Scientist: How can a small helical binder grip a surface where acidic and basic side chains crowd around a few nonpolar ones? That is the problem posed by this GntR family transcriptional regulator from Neorhizobium galegae bv. officinalis.

Target: MQDSDLYPTAPDKAAEAYHRIKAALYRHRHRPGAFLNIRVLAAKMRVSPTPVREALIRLADEDIIGFTRGRGYVAKALDLEEVAGDYEMALTMARLAIERDPSAPFQSVSDLRPDFATDVRGLDEAEAALAASYVENLYDRIAILSGNVRLIRNMRQFSDRTTHIRQFGLMSAPPFFSLVNQMSMFEDAMIAGNRTAAIAILEDQIRRKIRGLQDLIKELNLRAQQARVPLEDLL

Starting binder: MKKKDDDDDDKKKKKKKEYEKILKEFLKIKDEYKQKLDEAVDKGRPSSEFLKFINKFAKIIKKAKKFYRELKK

Colleague: The binder approaches it with two helices. All the structures and outcomes here are computed, and none is measured.

Scientist: What does K30Q/K52R/F57Y do, spanning both helices?

Colleague: Predicted affinity falls. Binder Gln30 keeps lysine's hydrogen bond to target Ser133 but loses its salt bridge to Glu136, a plausible cost. Binder residue 57 goes from packing against Ser133 to hydrogen bonding with it, and residue 52 stays uninvolved.

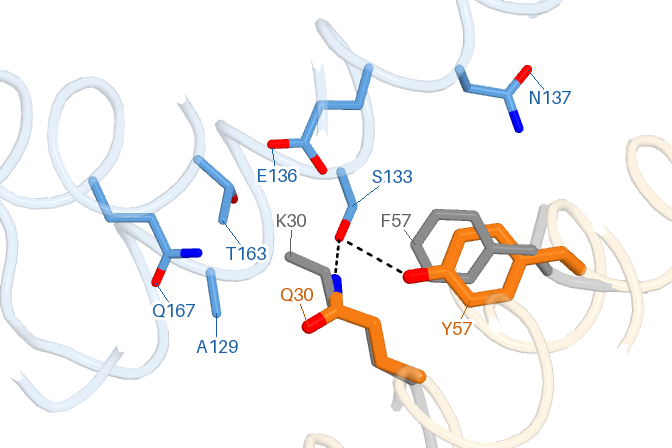
K30Q and F57Y near target Ser133 and Glu136, with old side chains gray, new ones orange and target residues blue. In every panel, a dashed line is a polar contact in that particular model; the description keeps to bonds found in a majority of the models.

Scientist: And L27I/E39D in the first helix, with I54N in the second?

Colleague: That design is a poorer predicted binder. Binder positions 27 and 39 lose only glancing contacts. Its Ile54 lies against target Asp140, Arg141 and Ile144, while asparagine gives up some packing for hydrogen bonds, which may barely repay the cost of shedding water.

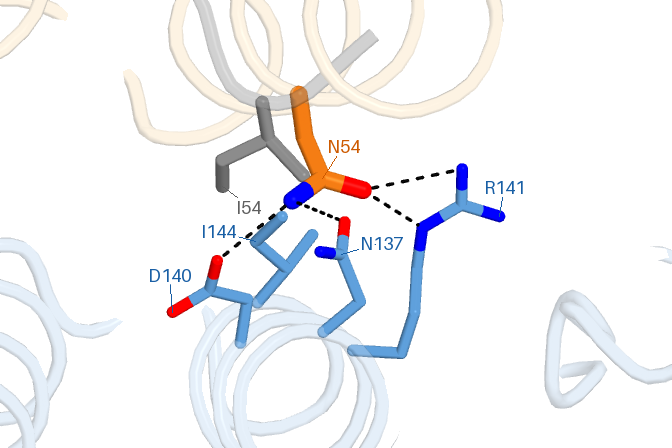
I54N beside target Asn137, Asp140, Arg141 and Ile144.

Scientist: What about L27Y/K34I, both in the first helix?

Colleague: Predicted affinity rises, making this the best design so far. Binder Leu27 only grazes target Ala129, whereas the longer tyrosine hydrogen bonds to Gln167. Binder residue 34 trades a salt bridge with target Asp160 for packing against Arg156 and Asp160, whose carbon atoms can support a nonpolar neighbor. Either mutation could be responsible, and both carry forward.

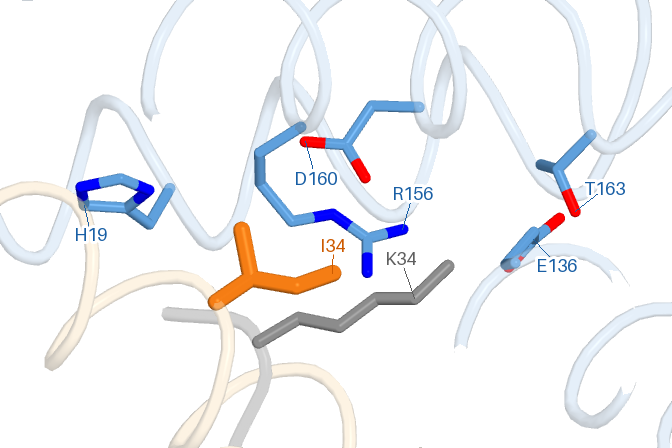
K34I near target Arg156 and Asp160.

Scientist: On that background, what does K30R/R69H do, one in each helix?

Colleague: It is predicted to destabilize the complex greatly. Binder Arg30 keeps the charge but leaves target Glu136 to lie against target Tyr26. Binder His69 replaces a salt bridge to target Asp115 with a hydrogen bond and packing. Both replacements at position 30 lose Glu136, suggesting that lysine's geometry matters.

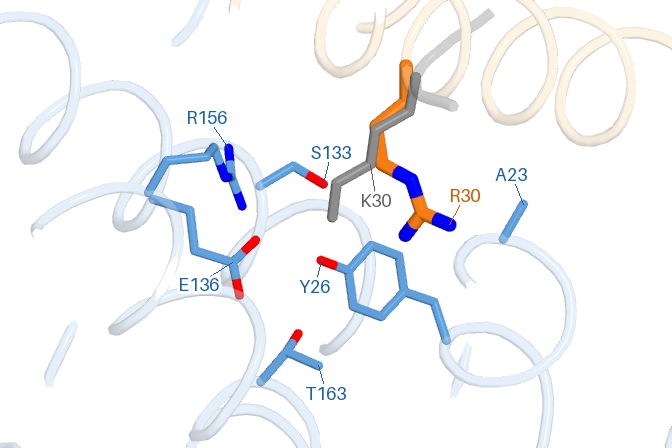
K30R with target Tyr26, Ser133 and Glu136.

Scientist: How about Q35H in the first helix with I54R in the second?

Colleague: Predicted affinity is about the same, so neither is kept. Binder residue 35 still rests on target His19. The binder shifts, and its Arg54 leaves the Ile144 patch for the target's loop, pairing with Asp111 and contacting Ser108 and Val109. Those partners may offset the lost packing.

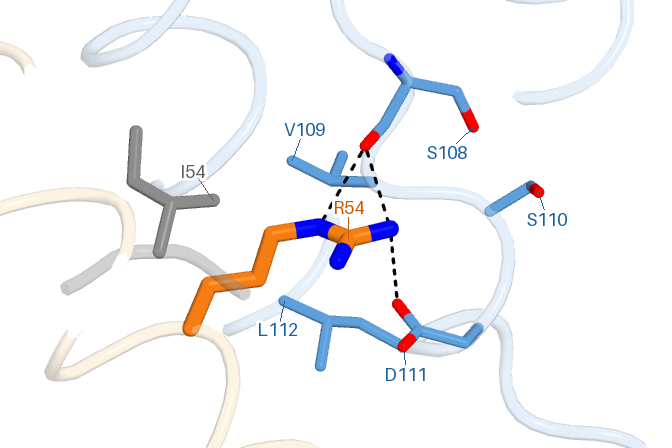
I54R by target Ser108, Val109 and Asp111, with the old binder laid onto the new pose.

Scientist: And D38E/R69L, again one per helix?

Colleague: Predicted binding hardly changes. Binder Glu38 keeps aspartate's salt bridge to target Arg153 but drops target His19 and Arg58. Binder Leu69 cannot pair with target Asp115, so that bridge looks dispensable.

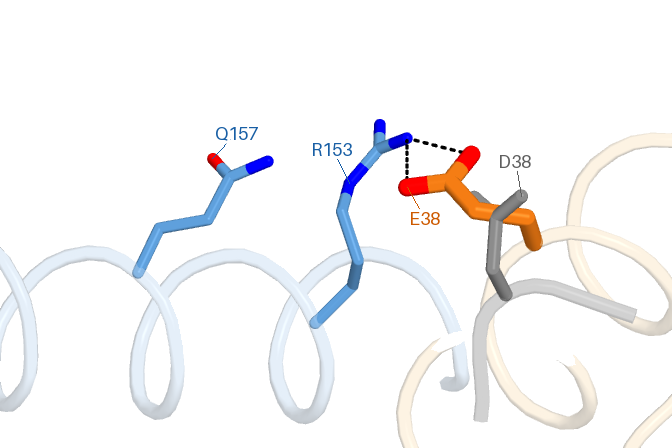
D38E near target Arg153, with the old binder laid onto the new pose.

Scientist: What if D38M comes with K62T in the second helix?

Colleague: Predicted affinity falls sharply. Binder Met38 packs against target Arg153 and Arg156 but cannot form aspartate's salt bridges. Short Thr62 on the binder loses lysine's hold on target Asp111 and Leu112, and the pose shifts. Either loss could matter.

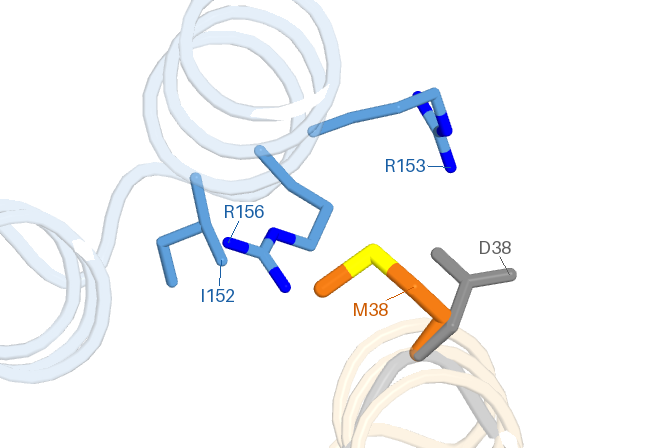
D38M near target Arg153 and Arg156, with the old binder laid onto the new pose.

Scientist: What happens with Q35N, plus A58N/K72F in the second helix?

Colleague: The design is a much poorer predicted binder. Binder Asn35 adds a hydrogen bond to target His19, and binder Asn58 adds one to target Asn137 while staying against Leu112. The binder's Phe72 loses the salt bridge to target Asp124. Perhaps asparagine is awkward in alanine's small space, but the contacts don't explain so large a drop.

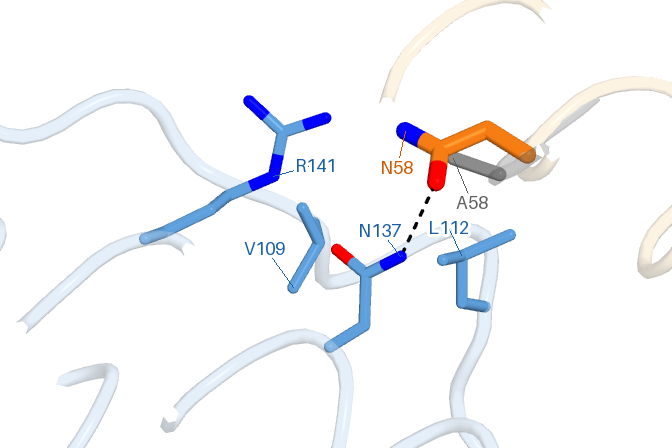
A58N near target Leu112 and Asn137.

Scientist: And F50L/N55R/Y68L, all along the second helix?

Colleague: They are predicted to strengthen binding, and all carry forward in the best design so far. Binder residue 50 moves from target Val149 and Ile152 to Ile144. Binder residue 55 swaps a hydrogen bond with target Arg141 for one to the Ser108 backbone, and packs on Val109. The binder's Leu68 keeps tyrosine's contacts with target Ala126 and Leu130 and adds Glu127. The smaller leucines may seat the helix better, though no mutation is isolated.

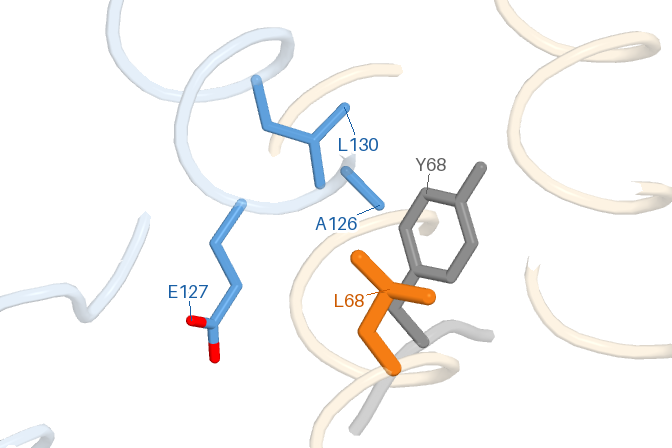
Y68L against target Ala126, Glu127 and Leu130.

Scientist: From there, what about K43E, with R55D/I61Q in the second helix?

Colleague: Predicted affinity holds level, so they are set aside. Binder residue 43 has no lasting contact either way. Its Asp55 leaves the target's loop to pair with Arg141. Binder Gln61 gives up packing on target Pro114, Leu130 and Tyr134 but hydrogen bonds to Asn137 and the Ser133 backbone. Gains and losses may cancel.

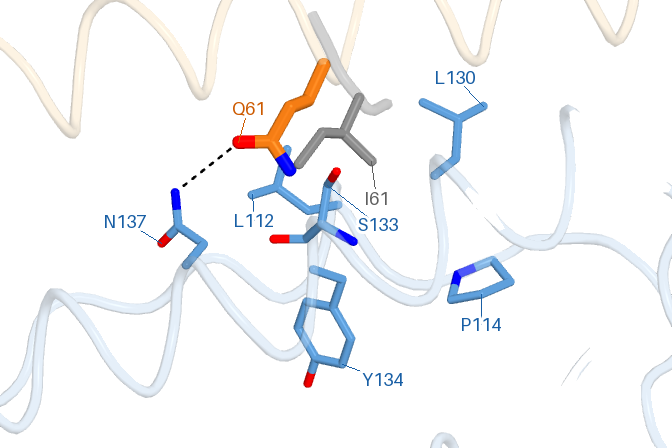
I61Q among target Pro114, Leu130, Ser133, Tyr134 and Asn137.

Scientist: What does L37M/S47V do, one in each helix?

Colleague: It is predicted to weaken binding greatly. Marginal contacts become packing, binder Met37 on target Arg156 and binder Val47 on target Ile144. But the pose shifts, and the binder's Ile34 and Leu50 lose those same partners, so the newcomers may be displacing them.

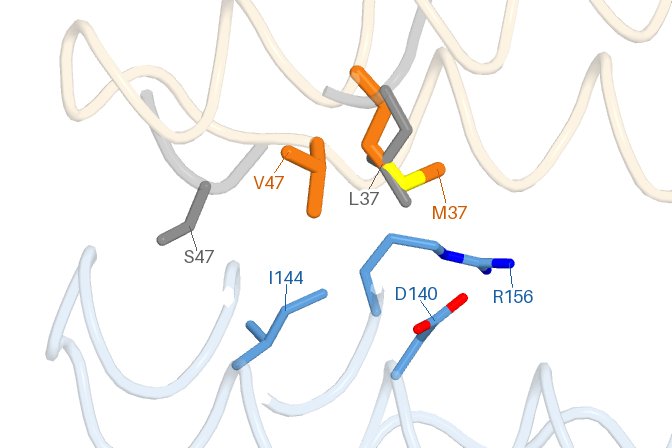
L37M and S47V near target Arg156 and Ile144.

Scientist: And D42E, with K59N/A64L in the second helix?

Colleague: Predicted affinity is lower. Binder Glu42 loses aspartate's salt bridge to target Arg153. Binder residues 59 and 64 come away from target Leu112 and Leu130, respectively. Every mutation costs a contact, and larger leucine may not fit where alanine does.

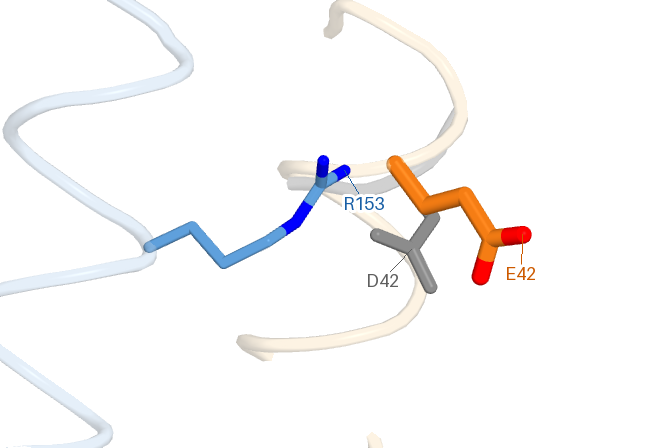
D42E beside target Arg153.

Scientist: How about Y33F in the first helix and R69K in the second?

Colleague: The complex is predicted to be about as stable. Without the hydroxyl, binder Phe33 loses a hydrogen bond to target Asp140 and packs on Arg156 instead. Binder Lys69 preserves the bridge to target Asp115.

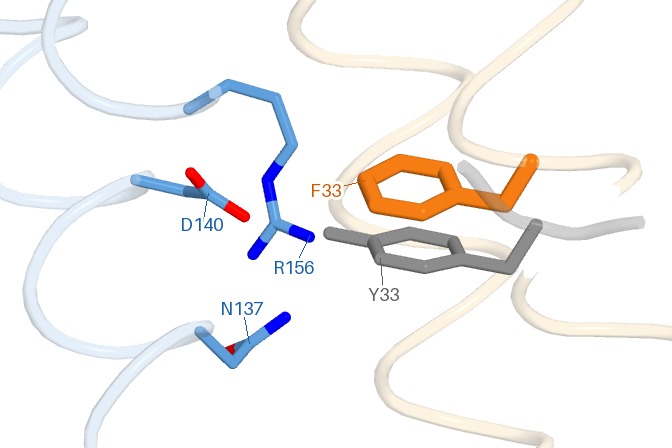
Y33F near target Asp140 and Arg156.

Scientist: And V41A/L51Q, also one per helix?

Colleague: Predicted affinity barely moves. Binder Ala41 loses target Ile152 but keeps Arg153, while binder Gln51 packs on target Ile144, which leucine only brushes. Neither position seems demanding.

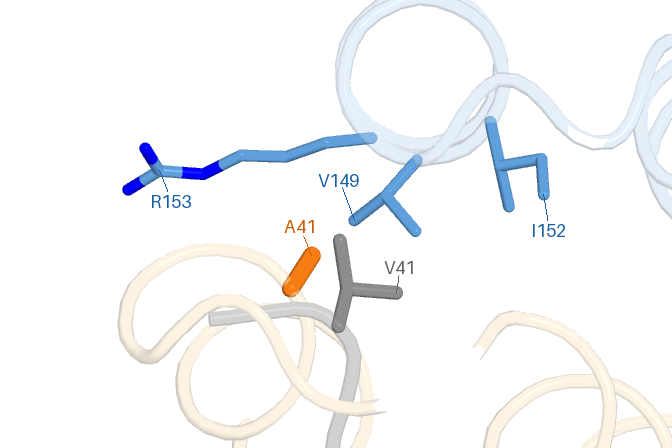
V41A near target Ile152 and Arg153.

Scientist: What about Q35M/D38E, with K72L at the end of the second helix?

Colleague: The design is a comparable predicted binder. Binder Met35 stays on target His19. Binder Glu38 reaches farther than aspartate, pairing with target Lys22 but nearing the like charge of Asp160. The binder's Leu72 gives up bridges to target Asp124 and Glu127, apparently a tolerable loss here.

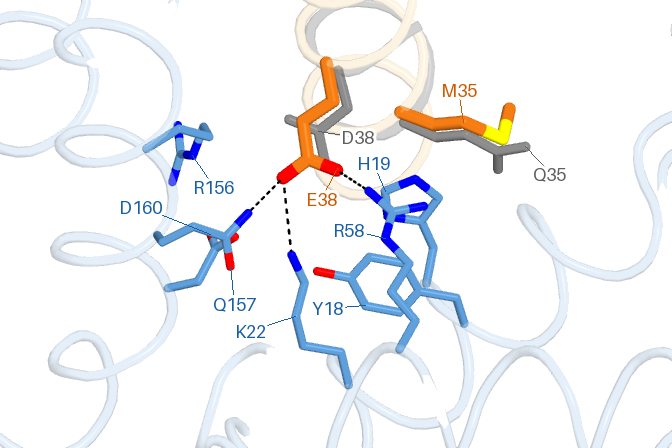
D38E and Q35M near target His19, Lys22 and Asp160.

Scientist: And L50F/L51Q, neighbors in the second helix?

Colleague: Predicted affinity is far lower. Binder Phe50 keeps target Ile144 and adds Ile152, and binder Gln51 makes only faint contacts. However, the binder's Ile54 loses target Asn137 and Asp140. Since L51Q is tolerated alongside V41A, the bulky ring is the likelier culprit, alone or in combination.

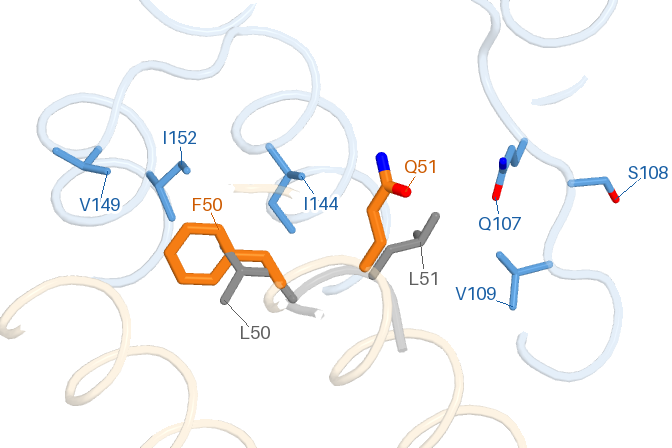
L50F and L51Q near target Ile144 and Ile152.

Scientist: Which design is best overall?

Colleague: The one carrying L27Y/K34I/F50L/N55R/Y68L. Its predicted affinity is far higher than the start's, and its interface is confidently modelled.

Final binder: MKKKDDDDDDKKKKKKKEYEKILKEFYKIKDEYIQKLDEAVDKGRPSSELLKFIRKFAKIIKKAKKFLRELKK

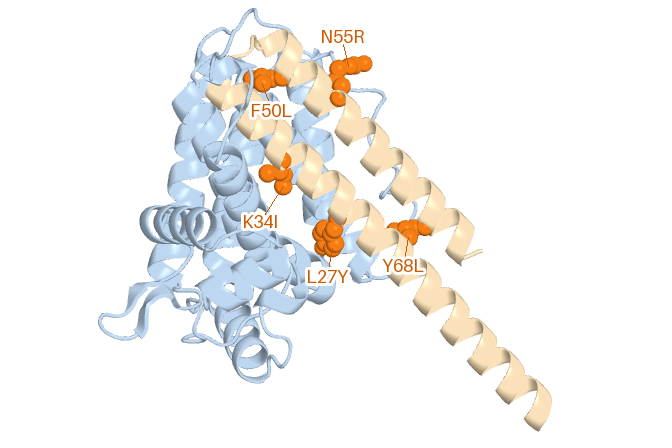
The final complex, with the target pale blue, the binder pale orange and side chains that differ from the start as orange spheres.

Scientist: So what does this target want from a binder?

Colleague: The predictions favor compact nonpolar side chains on its nonpolar patches: binder Leu50 and Ile54 at target Ile144, and binder Ile61, Ala64 and Leu68 around target Leu130. On the first helix they favor Tyr27 reaching target Gln167 and Ile34 against target Arg156. Well-placed charges complete the interface, with binder Lys30 at target Glu136, binder Asp42 at target Arg153, and binder Lys62 along the target's loop. Binder positions 35, 55, 69 and 72 accept some variety.

Because the mutations come in groups, the cautions are inferences too. The predictions argue against replacing binder Lys30, shortening its Lys62, removing its acid at 38, or adding bulk at its positions 47, 50, 58 and 64. An extra hydrogen bond or packing contact alone is no promise of higher predicted affinity.